Tuning a helical minibinder against an inhibitor I9 domain

The target was an inhibitor I9 domain-containing protein from the yeast Zygosaccharomyces, possibly just one domain of it. Its binding site spanned several strands and their adjoining loops.

Target sequence: MKLLAILRLIAAAYAATTSYIITVEQTDVPSSFIDSLKQRVNDVGGYITHEFSLIKGFTAELDDSEVSKLQGQVKQAELKSGYYVHIEKDSEVHTFARHEH

The starting design, a 93-residue minibinder: SEEEVEEIAKVANEIADKMEEFYYLAYDELERRGINASVGMAFYKLLRNFAKELLEASEEERKALFEEFVEEFDIILKFGGEFLLEFLKYLAQ

Modelled complex:
Amino acid sequence: MKLLAILRLIAAAYAATTSYIITVEQTDVPSSFIDSLKQRVNDVGGYITHEFSLIKGFTAELDDSEVSKLQGQVKQAELKSGYYVHIEKDSEVHTFARHEH
Amino acid sequence: SEEEVEEIAKVANEIADKMEEFYYLAYDELERRGINASVGMAFYKLLRNFAKELLEASEEERKALFEEFVEEFDIILKFGGEFLLEFLKYLAQ
């Protein structure tokens, strides 16, 4: 019986949800700017999972289909403010295409 | 003890300084290889801010601060494990 293998495949498919780390380069960034970034994540249907206290940033869950929209909105915030924002995808994200190779 | 705290902060700052050096030295090469180098900034800033807060903390605050550091380091590591590996190789040279 290959039930355990089927369960592992189902878990891998659920692990396709994507986590992102969002950080601001400048340590003097006001908390209001960080709050605006969190709001933009919420606006595209994402949610905040961890707010860092030792660095300026947070982690969030986003649907992969919304990432380009978030990046565009963050780019506008960078241009207005002069703060540099880094958005990075979880390196442990799995896709079925990788597992098929 | 205060001596142990000062030594931990000193080591954390030394690692952060070397990691920042590596970050600027290797950024373009790592990005060319598809390794997320920008997360390296989160690593060395975490170390520096941890060292600063550790020296400013009361004895009662230090346990929570250590737990916070470990948690946040582990979170960043999920995004930047490849950067950290390359940094460790750099140190081993």
């Amino acid at each position: 019986m290959k039930l355990l293998a089927i369960l592992r495949l189902i878990a891998a498919a659920y692990a396709a949800t994507t986590s992102y780390i969002i950080t601001v380069e400048q340590t003097d960034v006001p908390s209001s700017f960080i709050d605006s970034l969190k709001q933009r994540v919420n606006d595209v249907g994402g949610y905040i999972t961890h707010e860092f206290s030792l660095i300026k940033g947070f982690t969030a869950e986003l649907d992969d289909s919304e990432v380009s929209k978030l990046q565009g909105q963050v780019k506008q915030a960078e241009l207005k403010s002069g703060y540099y924002v880094h958005i990075e995808k979880d390196s442990e994200v799995h896709t079925f295409a990788r597992h098929e190779h | 003890s205060e001596e142990e705290v000062e030594e931990i902060a000193k080591v954390a700052n030394e690692i952060a300084d070397k990691m920042e050096e590596f970050y600027y030295l290797a950024y373009d090469e790592l990005e060319r290889r598809g390794i997320n180098a920008s997360v390296g900034m989160a690593f060395y800033k975490l170390l520096r801010n941890f060292a600063k807060e550790l020296l400013e903390a009361s004895e009662e605050e230090r346990k929570a601060l250590f737990e916070e550091f470990v948690e946040e380091f582990d979170i960043i590591l999920k995004f930047g494990g490849e950067f950290l590996l390359e940094f460790l190789k750099y140190l081993a040279q």

All structures and effects on binding described here were computed, and none was measured.

The site offered a hydrophobic loop patch (Phe52, Leu54 and Ile55, around the polar Ser53), a strand surface centred on Ile21, and a polar flank with Glu25, His86 and Glu88. The binder initially met it with its second and third helices. Each variant was built on the best design so far and compared with it, and only improvements were carried forward.

The first variant put tryptophan in place of Glu71, glutamine in place of Glu72 and methionine in place of Phe79, all on helix 3. Glu71 had grazed the target's His50, Glu72 had hydrogen-bonded to its Ser53 and Leu54, and Phe79 had nestled among its Ser19, Tyr20, Ile21, Thr59, Lys89 and Asp90. The result was expected to be a weaker binder. No reliable bound arrangement emerged, perhaps because two well-connected residues changed at once.

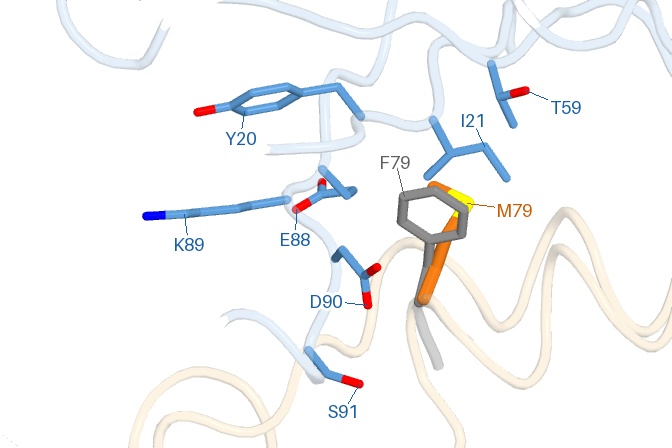
Methionine in place of Phe79, overlaid on the earlier pose near target Tyr20, Ile21 and Lys89, with the old side chain gray, the new one orange and target residues blue. Each close-up shows one of several predicted models, with close polar atoms joined by dashes; only those that persist from model to model count as bonds in the text.

Next came isoleucine in place of Phe69, which had brushed target Leu54, and histidine in place of Phe79 on the strand surface. This pair was predicted to diminish binding, and the binder could not be placed with confidence. A smaller, more polar ring may suit the Ile21 surface poorly, though neither swap was tested alone.

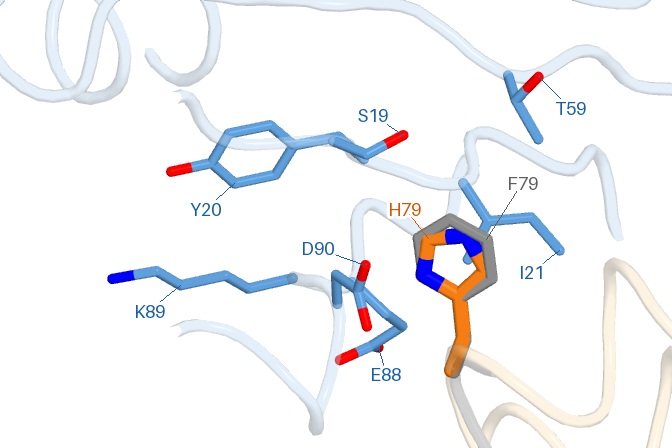
Histidine in place of Phe79, overlaid on the earlier pose beside target Ser19, Ile21 and Thr59.

On helix 2, isoleucine was tried in place of Asn49, which had hydrogen-bonded to the backbone of target Leu54. Predicted binding stayed about the same, so asparagine remained. The isoleucine lay against target Leu54 and Ile55, suggesting an even trade of a polar bond for hydrophobic contact.

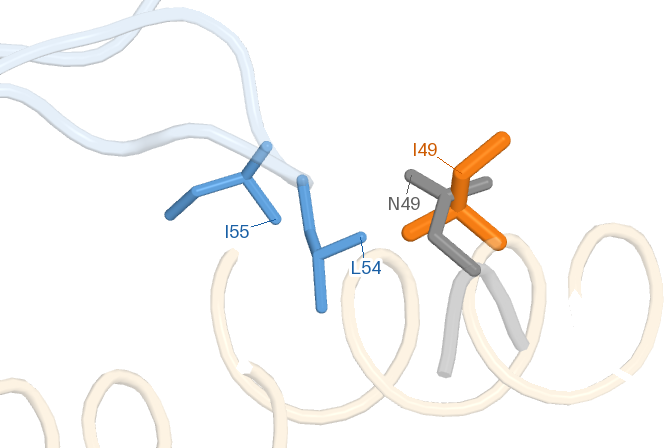
Isoleucine in place of Asn49, with target Leu54 and Ile55.

Tyrosine in place of Met41 changed a helix 2 residue that had rested against target Glu25. This variant was less likely to bind, by the model, and gave no dependable complex. The rigid ring may have been too bulky there.

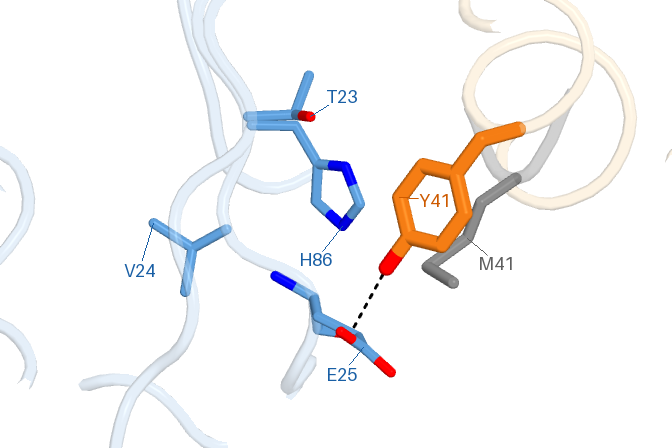
Tyrosine in place of Met41, near target Thr23, Glu25 and His86.

Another variant combined glycine in place of Ser38, a hydrogen-bond partner of target Glu88, with serine in place of Met41, beside target Glu25. It was predicted to boost binding, and both swaps were kept. The new residues made only light contact, but binder Tyr24 gained a hydrogen bond and Lys45 a salt bridge to target Glu25, while binder Val39 met target Ile21. Together, the smaller residues probably let their neighbours approach.

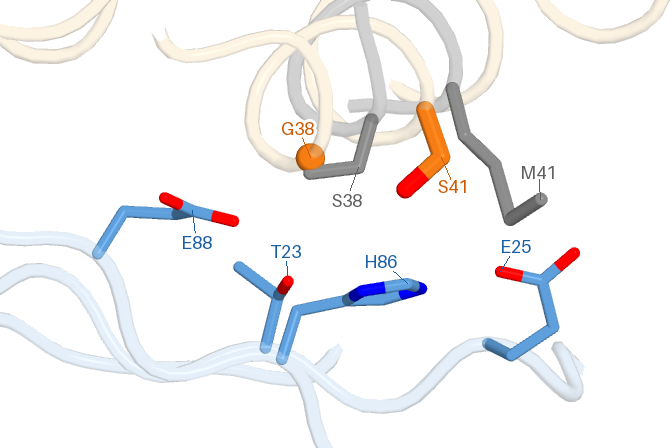
Glycine in place of Ser38 and serine in place of Met41, with target Glu25, His86 and Glu88.

Asparagine then went in place of Lys45 on helix 2. Besides its salt bridge, the lysine had bonded to the backbone of target Val24 and Glu25 and leaned on Thr27. This was expected to be a much stronger binder and became the best design so far. Asn45 kept the Glu25 backbone bond and the Thr27 contact, and binder Tyr23 gained hydrogen bonds to target Glu25 and His86. The shorter side chain may have freed Glu25 for the tyrosine, outweighing the lost salt bridge.

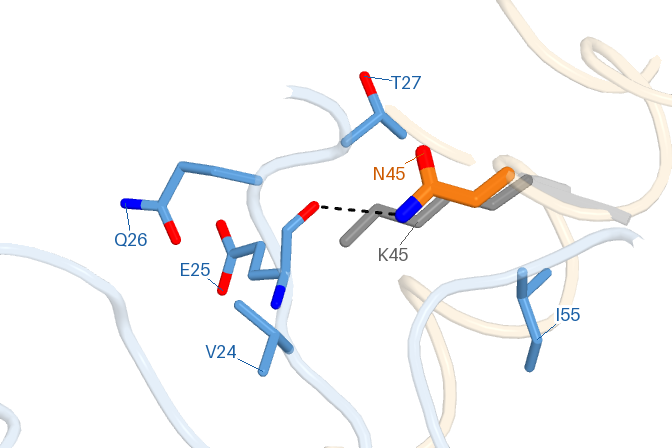
Asparagine in place of Lys45, among target Val24, Glu25 and Thr27.

Tryptophan in place of Tyr90 altered a helix 3 position with no lasting target contact. Modelled binding was essentially unchanged, and the swap was dropped. The larger ring apparently had nothing within reach either.

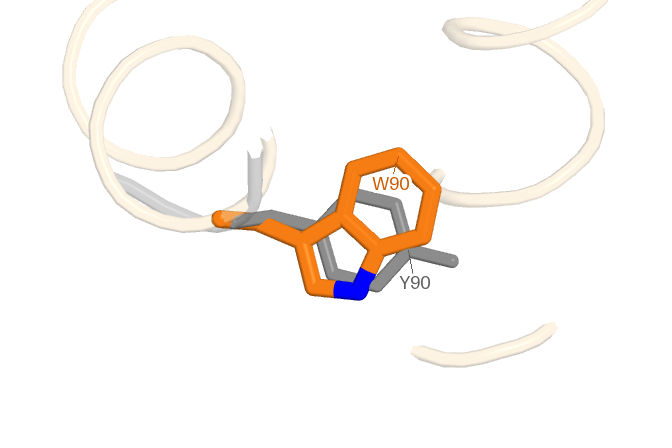
Tryptophan in place of Tyr90, with no target residue near enough to draw.

Glutamate was tried in place of Ile75, which sat on helix 3 against target His50 and Phe52. The swap was expected to hurt. Glutamate still touched both residues, so the likely cost was holding a charge against a surface better suited to a hydrocarbon.

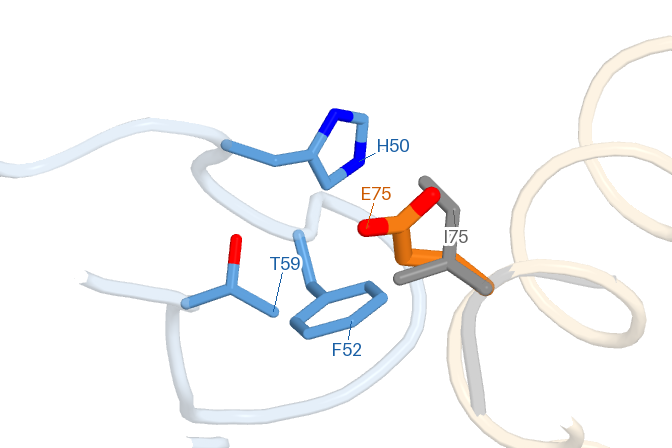
Glutamate in place of Ile75, facing target His50, Phe52 and Thr59.

Lysine in place of Glu71 reversed a charge that had only skimmed target His50. It made no appreciable difference to predicted binding and was set aside. Lysine's contact was just as faint, which suggested that charge mattered little at this edge.

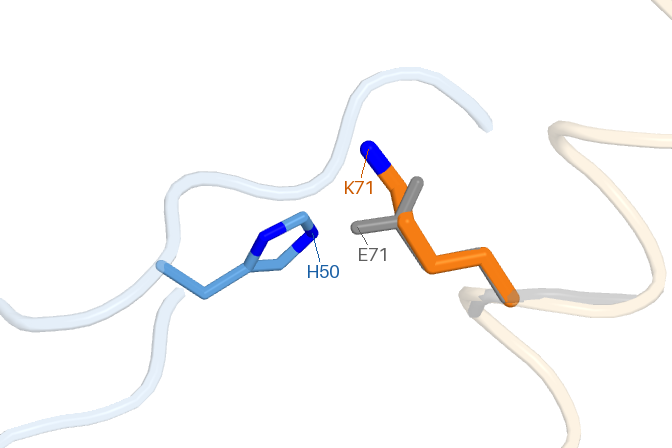
Lysine in place of Glu71, next to target His50.

Lysine in place of Glu71 returned alongside tyrosine in place of Glu53 and alanine in place of Gly81. Glu53, on helix 2, had scarcely reached target Leu54, and Gly81, on helix 3, had no regular partner. The trio was more likely to bind, by the model, and all three were carried forward. Tyr53 settled against target Leu54 and binder Glu72 gained a hydrogen bond to target His50, while Lys71 and Ala81 added no contacts. Covering the leucine was a plausible benefit, as was alanine's preference for helices, but their shares could not be separated.

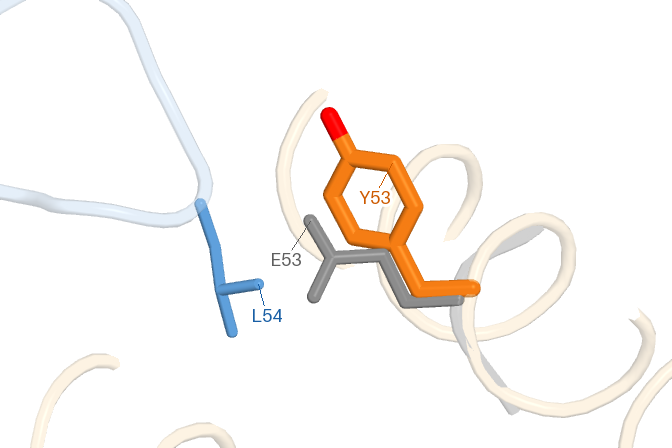
Tyrosine in place of Glu53, alongside target Leu54.

Aspartate in place of Glu72 shortened a residue that had bonded to the target's His50 and Ser53 side chains and its Ser53 and Leu54 backbone, while lying against Phe52 and Leu54. This was predicted to diminish binding. Aspartate lost the Ser53 side-chain bond and the Leu54 packing, and binder Glu68 also lost its bond to Ser53. Despite some new packing nearby, the same charge with less reach seemed a poorer fit.

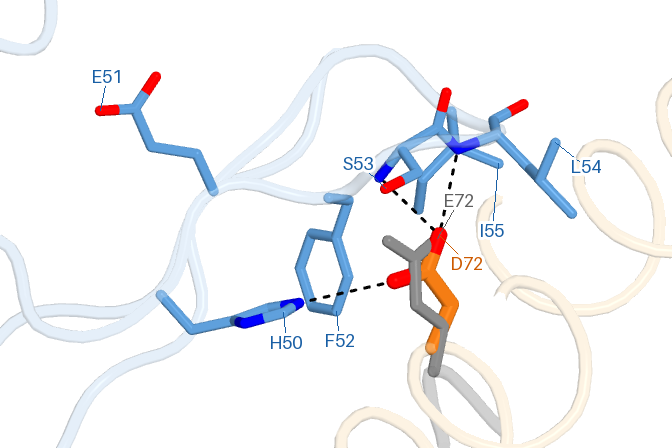
Aspartate in place of Glu72, with target residues His50 through Ile55.

Valine in place of Ile75 trimmed the side chain lying against target His50 and Phe52. The variant was expected to be a weaker binder. Both contacts survived, but binder Glu72 lost its bond to His50. Taken with the glutamate result, this suggested that position 75 needed enough bulk as well as hydrophobicity.

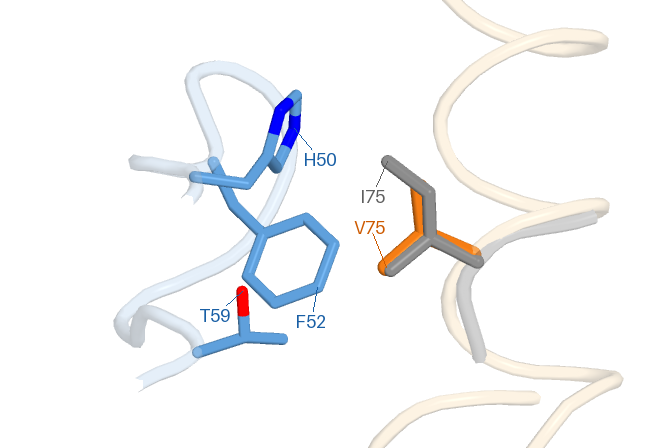
Valine in place of Ile75, near target His50, Phe52 and Thr59.

A further variant had lysine in place of Tyr24, methionine in place of Glu72 and isoleucine in place of Phe79. Tyr24, on helix 1, had bonded to target Glu25, while the other two had held the Ser53 loop and the strand surface. It was far less likely to bind, by the model, and no convincing complex formed. Disturbing three parts of the interface together was the probable cause.

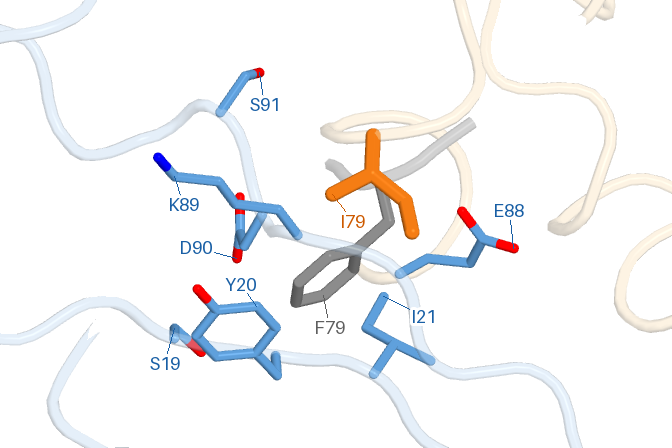
Isoleucine in place of Phe79, among target Tyr20, Ile21, Lys89 and Asp90.

Alanine in place of Arg33 came with lysine in place of Leu46 and phenylalanine in place of Glu72. Arg33, on helix 1, had made no persistent contact, Leu46, on helix 2, had pressed against target Leu54 and Ile55, and Glu72 had bonded to that same loop. The combination was expected to hurt badly, and the binder's position became uncertain. A charge against the hydrophobic patch and a ring unable to make glutamate's hydrogen bonds could each have contributed.

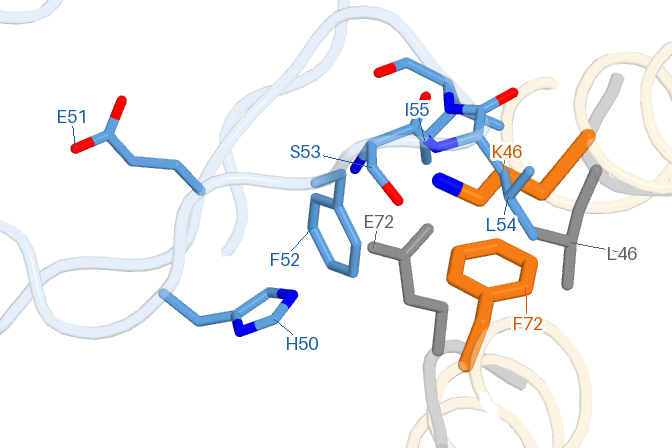
Phenylalanine in place of Glu72 and lysine in place of Leu46, overlaid on the earlier pose by target His50 through Ile55.

On helix 1, histidine went in place of Glu31, whose negative charge had sat close to that of target Glu88. The swap was expected to help and was kept. Histidine made no consistent target contact, so the gain probably came from relieving repulsion.

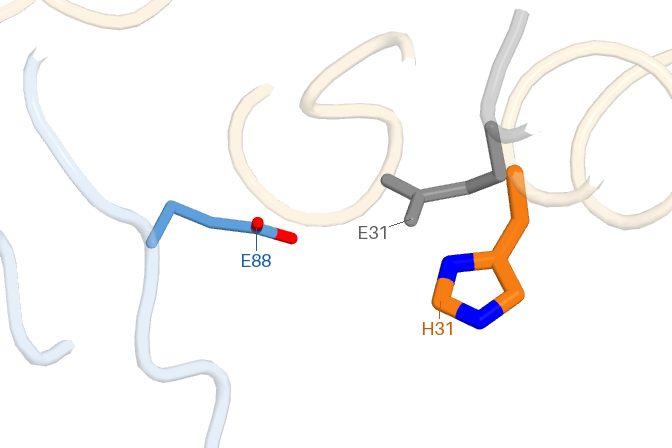
Histidine in place of Glu31, with target Glu88.

Phenylalanine in place of Tyr27 removed a hydroxyl from a helix 1 residue in glancing contact with target His86. Computed binding held about level, and tyrosine stayed. The new ring rested more fully on His86, apparently to little effect.

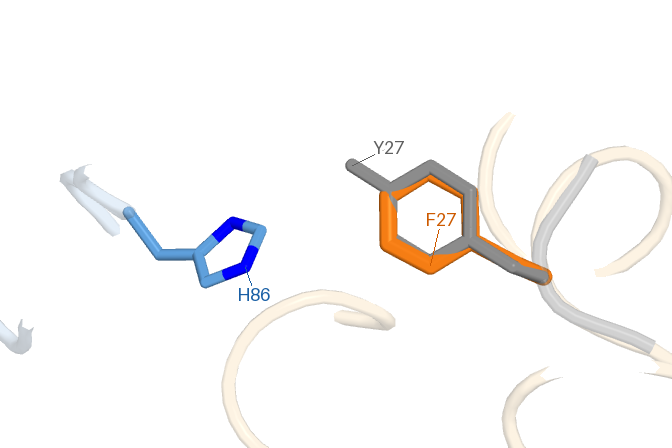
Phenylalanine in place of Tyr27, beside target His86.

The best design overall carried His31, Gly38, Ser41, Asn45, Tyr53, Lys71 and Ala81. It was expected to be a much stronger binder than the starting design, and its interface was modelled with confidence.

Final sequence: SEEEVEEIAKVANEIADKMEEFYYLAYDELHRRGINAGVGSAFYNLLRNFAKYLLEASEEERKALFEEFVKEFDIILKFGAEFLLEFLKYLAQ

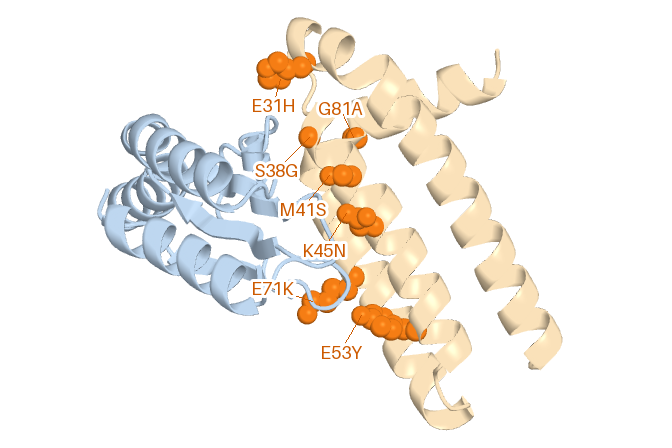
The whole final complex, with the target pale blue, the binder pale orange and side chains that differ from the start as orange spheres.

At the target's hydrophobic loop, the predictions favored a full-length glutamate at binder position 72 for hydrogen bonding, surrounded by the nonpolar surfaces of Leu46, Tyr53, Ile75 and Ile76. Binder Phe79 covered the strand surface, and every variant replacing it fared worse, although always with other swaps present. On the polar flank, they favored small residues at 38 and 41 as a pair, asparagine at 45, and Tyr23 and Tyr24 bonding to target Glu25. They argued against a bulky ring at 41, a shorter acid at 72, an acidic or smaller side chain at 75, and a negative charge at 31 near target Glu88.